# Side-chain changes in a nanobody against a DUF4296 domain-containing protein

The binder covers a largely helical surface of a DUF4296 domain-containing protein from Candidatus Uhrbacteria. Methionine, leucine and isoleucine side chains lie here beside glycines, which leave the helix backbone exposed, and among polar and charged residues. The binder is a nanobody of 126 residues, numbered sequentially rather than by an antibody scheme. All structures and binding outcomes described here are computed, not measured.

Target sequence: MNKLILSLAAVSFLGAGCFSQPSDSITPEPIAAPPQEVPSATVPVMNSAAKTESLNLMLEVGQLLIDASTAGVDATQLSAWEEEGYVGSRAIRDEDYEAAVTAFTGLRAKLVAAIAAAQ

Starting nanobody: EVQLQASGGGLVQAGGSLRLSCAASGRIFSNYAMAWFRQAPGKEREFVTAISWSDGSTSYTDSVKGRFTISRDNAKNTVYLEMNSLKPEDTAVYYCATMPNYRYFSPSREEWYVYWGQGTQVTVSS

This is the structural model for those sequences.
Amino acid sequence: MNKLILSLAAVSFLGAGCFSQPSDSITPEPIAAPPQEVPSATVPVMNSAAKTESLNLMLEVGQLLIDASTAGVDATQLSAWEEEGYVGSRAIRDEDYEAAVTAFTGLRAKLVAAIAAAQ
Amino acid sequence: EVQLQASGGGLVQAGGSLRLSCAASGRIFSNYAMAWFRQAPGKEREFVTAISWSDGSTSYTDSVKGRFTISRDNAKNTVYLEMNSLKPEDTAVYYCATMPNYRYFSPSREEWYVYWGQGTQVTVSS
């Protein structure tokens, strides 16, 4: 009996250790894990890059708004471009980082051109 | 990513004091600003105060000047609002928020704030 119990270690477990099993006896599954956690690296990586870019563009646009003001760009035009900047910051709040990148990239191009024309 | 947790609200009698805290998880860059906004029942959310993370410069709405003080603790990633001489009209849900580039944008325009905390209720009894 106790020597037979040694077979417990030998019965071993179904994963690796059930090859000598005589019948349909199934050793217990070691772990009933919840289904799958697919690695979620795909989407977070893309969102992370666009998020970082959108925040960097927002900083750049902020400096360009000051540079345009210093260069003498019309105040009414600067006000309109600030409103375009709100589109970008709202997109960040909505976690739509690609829309934020698009908005700030477009605004950056306008500001760069206006500064150049004023010089 | 930045997550903000506002706390420290409560019920206080007029003339009393409260200290609110806004703890940030994640990275706060030196070119960010932290602000407090508040929303009273049936009213629009309004700017209260802001502090620049880089140089500590502050801005206050007129109705709280001399009564409220904003401060920061870089080691704890936390911003504080000391509220003294509280009035019933200070009753509101207080929100903390942050934006990049405080020096480039008006601190009173909530459209520039890209991260917002949950509110904390302040009730000032008359």

The starting design, which is the first running best, meets the target mainly through its CDR3 loop. Binder residues P100, N101, Y104 and F105 cover the target stretch from M58 to I66. Binder R109, E111, W112 and V114 reach the stretch from E82 to I92, and framework residue W116 rests on target R93.

## Design 1: R109F

With R109F in CDR3, predicted binding drops. The arginine lies against target Y86 and hydrogen-bonds to it. Phenylalanine cannot form that bond, which may account for the loss, although the variant has no reliable pose in which to check this.

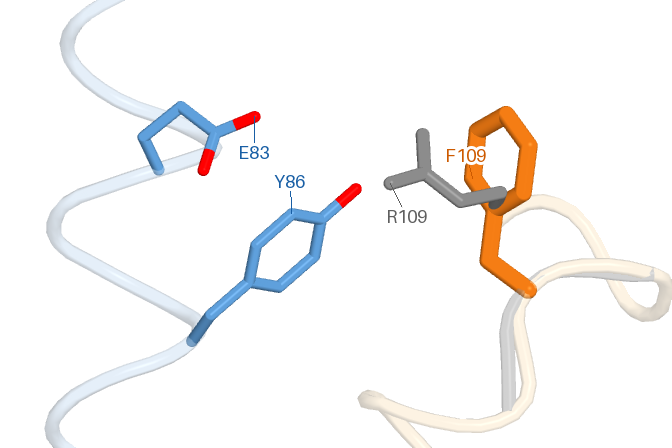
R109F is overlaid on the earlier pose near target E83 and Y86, with the old side chain gray, the new one orange and target residues blue. Throughout, dashed lines are the polar contacts of just the one model drawn; the text follows the consensus of the predictions, so the two can differ.

## Design 2: F105L

Were the binder to take on F105L in CDR3, the expected result would be a loss of binding. The phenylalanine covers target M58 and G62, while the leucine variant cannot be placed with confidence. A flat ring plausibly fits over a helix glycine better than a branched side chain does.

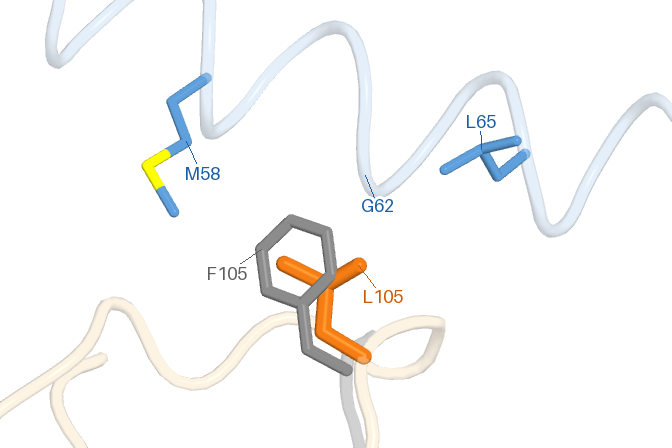
F105L is overlaid on the earlier pose beside target M58, G62 and L65.

## Design 3: E111Y

The point about E111Y in CDR3 is that it weakens the modelled interaction. The glutamate rests on target Y86, and its backbone hydrogen-bonds to target S89. A bulky ring may disturb this close approach, but the new geometry is uncertain.

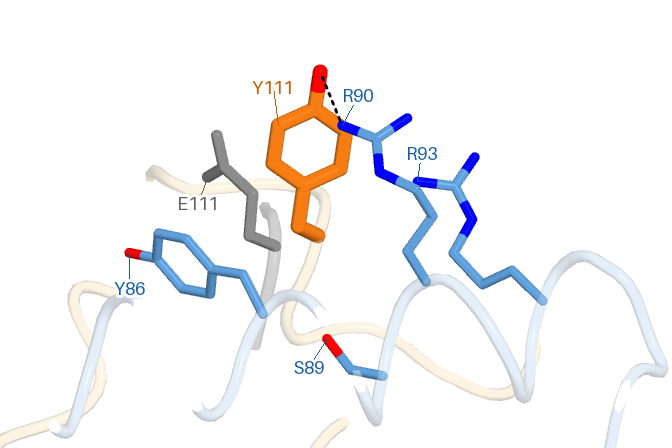
E111Y is shown with target Y86, S89, R90 and R93.

## Design 4: N101S

As for N101S in CDR3, the binder is predicted to hold the target far more tightly. The asparagine contacts target L59 and hydrogen-bonds to its backbone, whereas serine only grazes it. The pose shifts, however: the backbones of binder E111 and Y113 gain hydrogen bonds to target R93, and binder W112 reaches target L65, while binder R109 stops packing against target Y86. The smaller residue seems to let the loop settle better as a whole. This design becomes the running best.

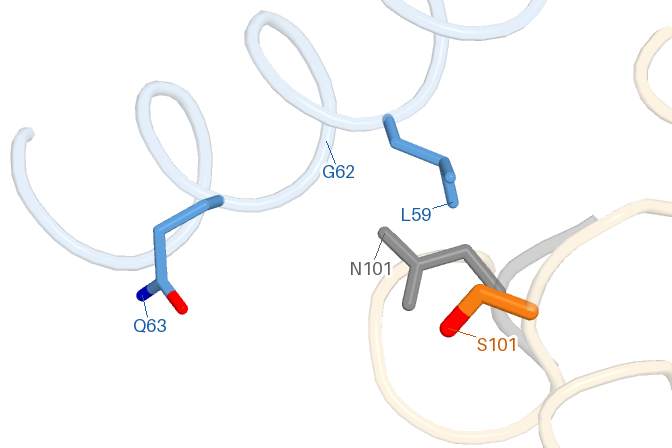
N101S is shown with target L59, G62 and Q63.

## Design 5: F105K

On introducing F105K, computed binding falls sharply. The ring that covers target M58 and G62 is gone, and no dependable pose emerges. Lysine probably suits this nonpolar patch poorly, since burying its charge is costly.

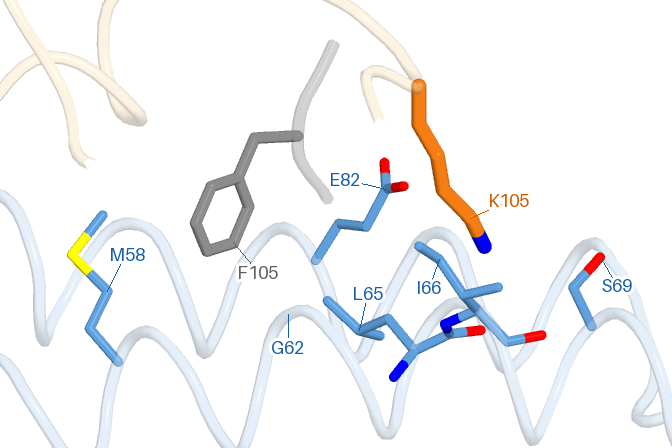
F105K is overlaid on the earlier pose near target M58, G62, L65 and E82.

## Design 6: Y102V and V114I

Adopting Y102V and V114I together in CDR3 would, by prediction, improve binding. Y102 has no stable contact with the target, but in the different pose that results, valine sits on target L59 and G62. I114 keeps the partners of V114, target M58, S89 and I92, and offers them slightly more nonpolar surface. Either change could be responsible, and both pass into the new running best.

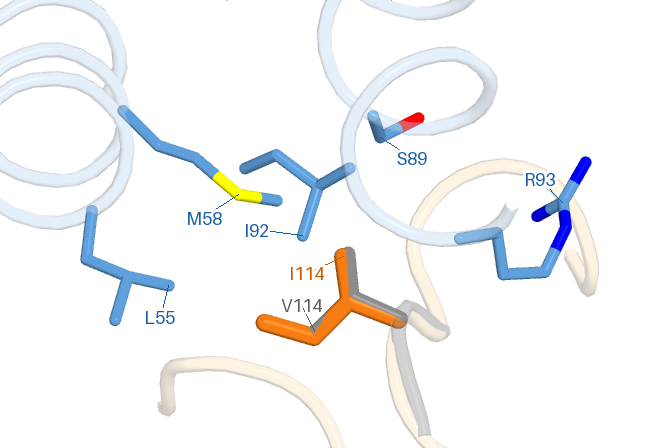
V114I is shown near target M58, S89 and I92, with the old binder overlaid on the new pose.

## Design 7: R103K

What matters about R103K in CDR3 is that it leaves the predicted interaction about the same. Although the pose shifts, arginine and lysine both merely brush target I66 and carry the same charge, so little appears to be at stake. The running best keeps R103.

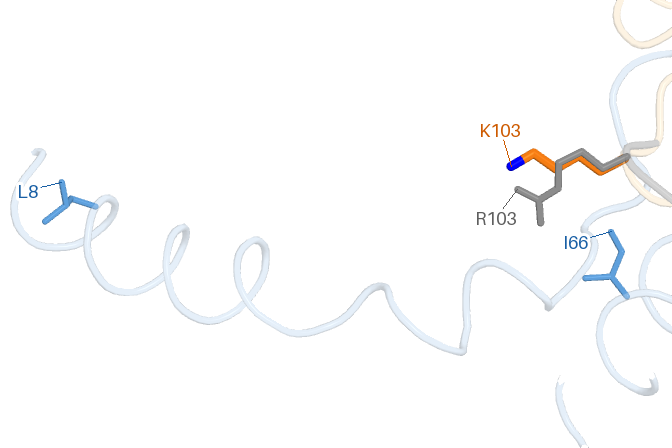
R103K is shown with target L8 and I66.

## Design 8: V102L

In the case of V102L, the modelled complex is much looser. Valine touches both target L59 and G62, but leucine retains only G62. The pose shifts, and binder E111 and Y113 lose their backbone hydrogen bonds to target R93. The longer side chain apparently displaces the loop, with effects well beyond its own site.

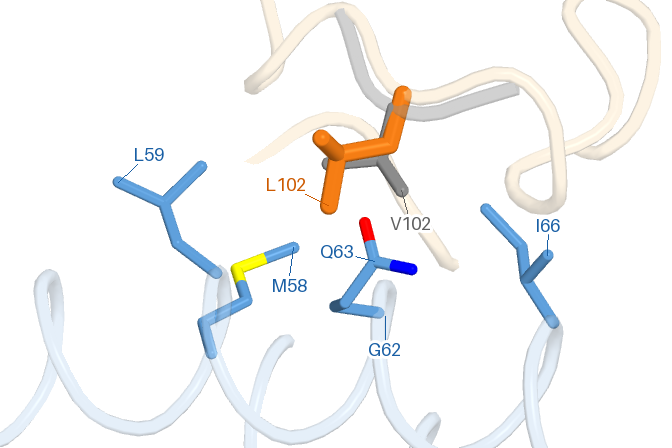
V102L is shown with target L59, G62 and Q63.

## Design 9: T58M and F105M

With T58M in CDR2 and F105M in CDR3, predicted binding declines. Binder position 58 makes no lasting contact before or after. M105 meets target L65 in place of the ring's partners, target M58 and G62. In the shifted pose binder N31 gains target L59, but binder Y104 loses a hydrogen bond to target E82 and binder W116 leaves target R93. The contacts point toward position 105, though neither change is tested separately.

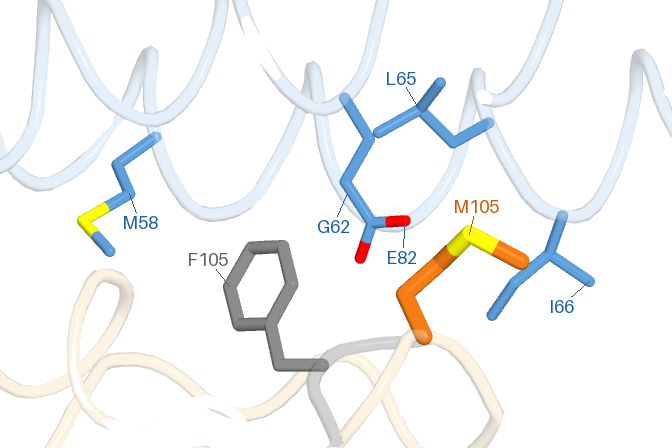
F105M is shown with target M58, G62 and L65.

## Design 10: S101I and Y113F

Were the binder to carry S101I and Y113F in CDR3, a large loss of binding would be expected. S101 by now lightly touches target F13, whereas isoleucine lies against target F19. Position 113 loses its backbone hydrogen bond to target R93, and the shifted pose brings binder R45 near that same arginine. The lost bond and the repulsion between positive charges may both contribute.

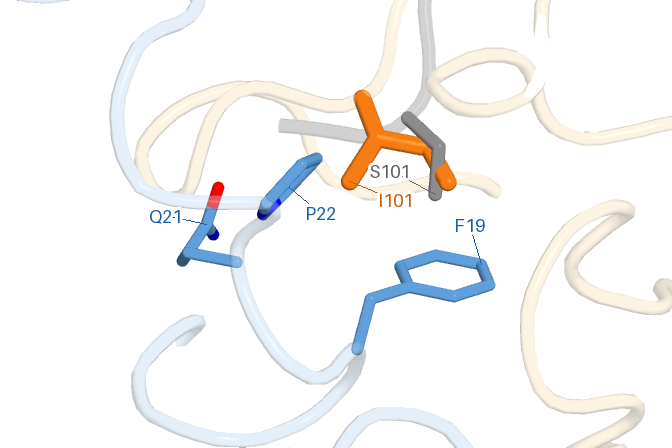
S101I is shown near target F19, Q21 and P22, with the old binder overlaid on the new pose.

## Design 11: S52L and R103V

The main finding for S52L in CDR2 with R103V is that the pair greatly weakens the computed interaction. In the running best, S52 contacts target F13 and R103 skims target I66. The variant has no trustworthy pose, so its contacts cannot explain the loss.

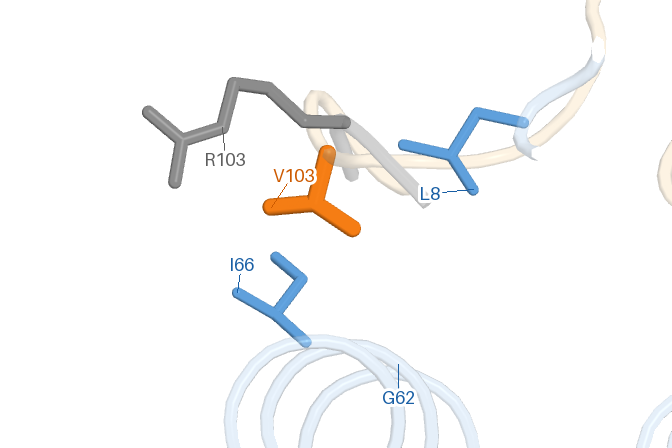
R103V is overlaid on the earlier pose near target L8, G62 and I66.

## Design 12: A33I and Y104F

As for A33I in CDR1 with Y104F in CDR3, the binder is predicted to bind more tightly. The pose shifts, and position 33 gives up its contact with target F13. F104 stays against target L65, I66 and E82, without the tyrosine's hydrogen bond to E82. That bond thus seems dispensable, perhaps because ring packing matters more, but the gain cannot be assigned to either change alone. Both enter the running best.

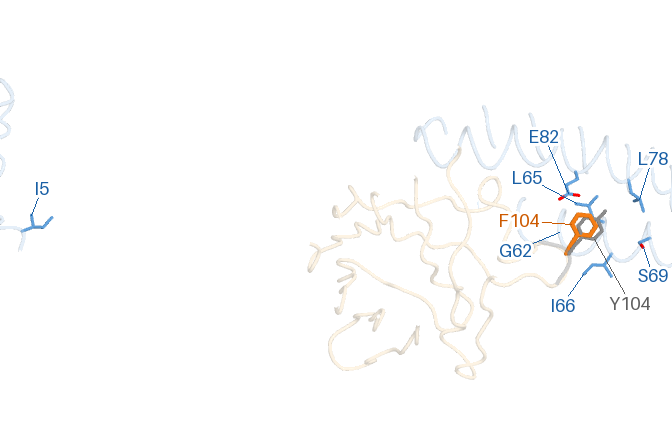
Y104F is shown with target L65, I66, L78 and E82.

## Design 13: P100I and V102F

On introducing P100I and V102F in CDR3, modelled binding drops steeply. The proline lies on target M58 and L59, and the valine on target L59 and G62, while the variant's placement is uncertain. Losing proline's rigidity, crowding the helix with a ring, or both could be the cause.

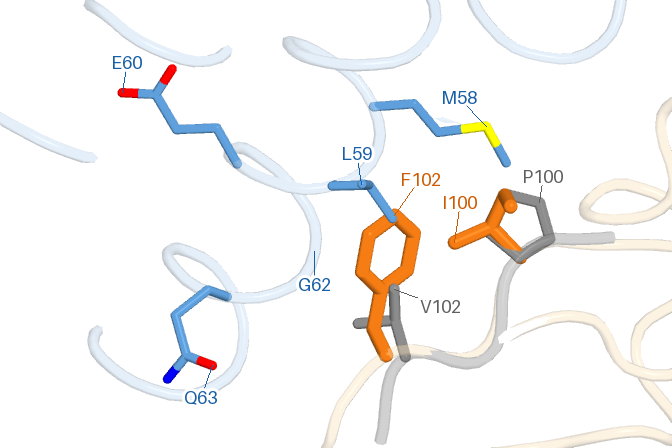
P100I and V102F are overlaid on the earlier pose near target M58, L59 and G62.

## Design 14: E110D

Taking on E110D in CDR3 would bring a large predicted loss of binding. Both acids make only glancing contact with target R93, so the local contacts explain little. The pose does shift, placing binder R45 close to target R93, and this pairing of like charges may be part of the cost.

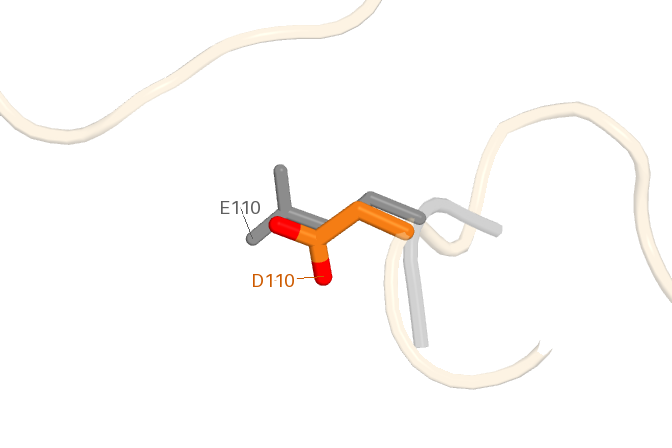
E110D is shown with no target residue near enough to draw.

## Design 15: Y113F

The point about Y113F alone is that it weakens the predicted interaction. As in design 10, the backbone hydrogen bond to target R93 gives way to slight contact, and binder R45 approaches R93. Since the bond belongs to the backbone, the tyrosine hydroxyl presumably acts indirectly, perhaps by supporting the loop's shape.

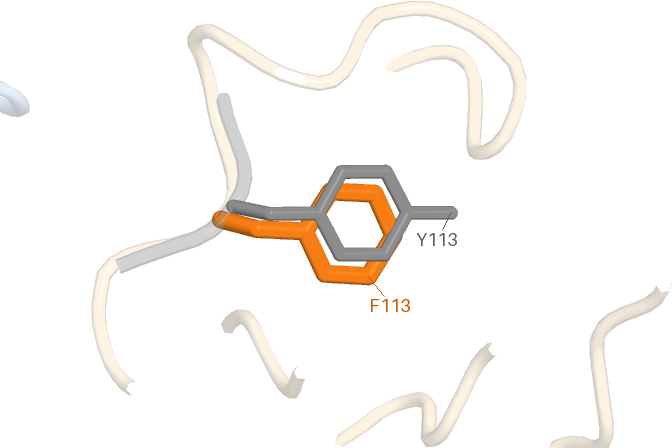
Y113F is shown with no target residue within drawing distance.

## Design 16: V102Y and F104Y

In the case of V102Y with F104Y, which restores two starting tyrosines, computed binding is far looser. V102 contacts target L59 and G62, and F104 contacts target L65, I66 and E82, but the variant yields no reliable pose. Excess bulk at 102 would agree with design 8, although F104Y may share the blame.

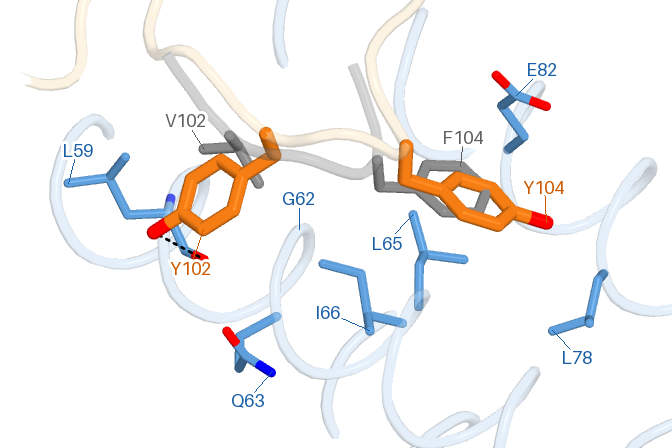
V102Y and F104Y are shown with target L59, G62, L65, I66 and E82.

## Design 17: V102Y and R103K

With V102Y and R103K, predicted binding falls markedly. Tyrosine keeps target L59 but loses G62, and lysine only grazes target I66, against which R103 now packs. As the pose shifts, binder P100 leaves target M58 and binder I114 leaves target S89. Because R103K is about neutral in an earlier background, the tyrosine is the likelier cause.

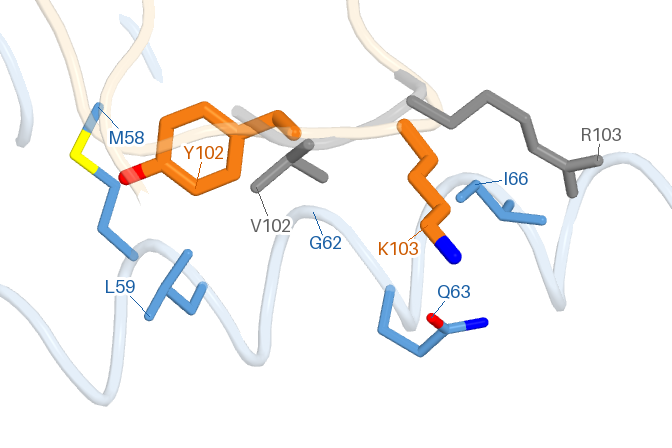
V102Y and R103K are shown with target M58, L59, G62 and I66.

## Design 18: Y32L and V102Y

Were the binder to combine Y32L in CDR1 with V102Y, the expected result would be a large loss of binding. Y32 scarcely reaches target L55, whereas V102 is seated on target L59 and G62. The variant cannot be placed confidently, so a role for the lost valine is inferred mainly from the other designs at 102.

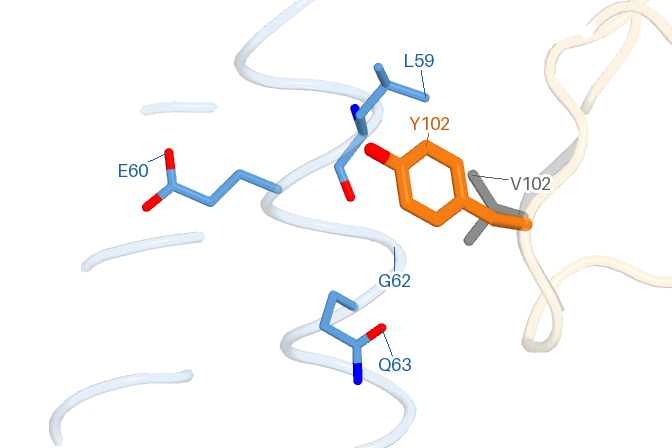
V102Y is overlaid on the earlier pose near target L59, E60, G62 and Q63.

## The overall best: A33I, N101S, Y102V, Y104F and V114I

Design 12 is the overall best. It is predicted to bind far better than the starting nanobody, and its interface is modelled with confidence.

Final sequence: EVQLQASGGGLVQAGGSLRLSCAASGRIFSNYIMAWFRQAPGKEREFVTAISWSDGSTSYTDSVKGRFTISRDNAKNTVYLEMNSLKPEDTAVYYCATMPSVRFFSPSREEWYIYWGQGTQVTVSS

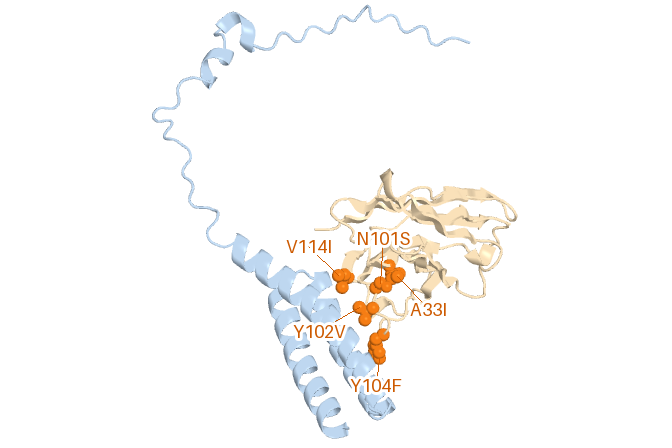
The final complex is shown with the target pale blue, the binder pale orange and the side chains that differ from the start as orange spheres.

The predictions favor a binder whose CDR3 lays closely fitted nonpolar side chains along the target helices. Proline at 100 and valine at 102 cover target M58, L59 and G62. Phenylalanine at 105 is preferred over target M58 and G62, and an aromatic ring at 104 meets target L65, I66 and E82. Binder W112 spans target E82, G85 and Y86, and a branched aliphatic residue at 114 contacts target M58, S89 and I92. At 101, a small serine is favored despite making little contact itself.

On the polar side, the predictions favor keeping the backbone hydrogen bonds from binder E111 to target S89 and from binder Y113 to target R93, with binder W116 against R93 and binder R109 and E110 unchanged. They disfavor the larger side chains tried in place of valine at 102, an aliphatic or charged replacement at 105, and even conservative changes that shift binder R45 toward target R93.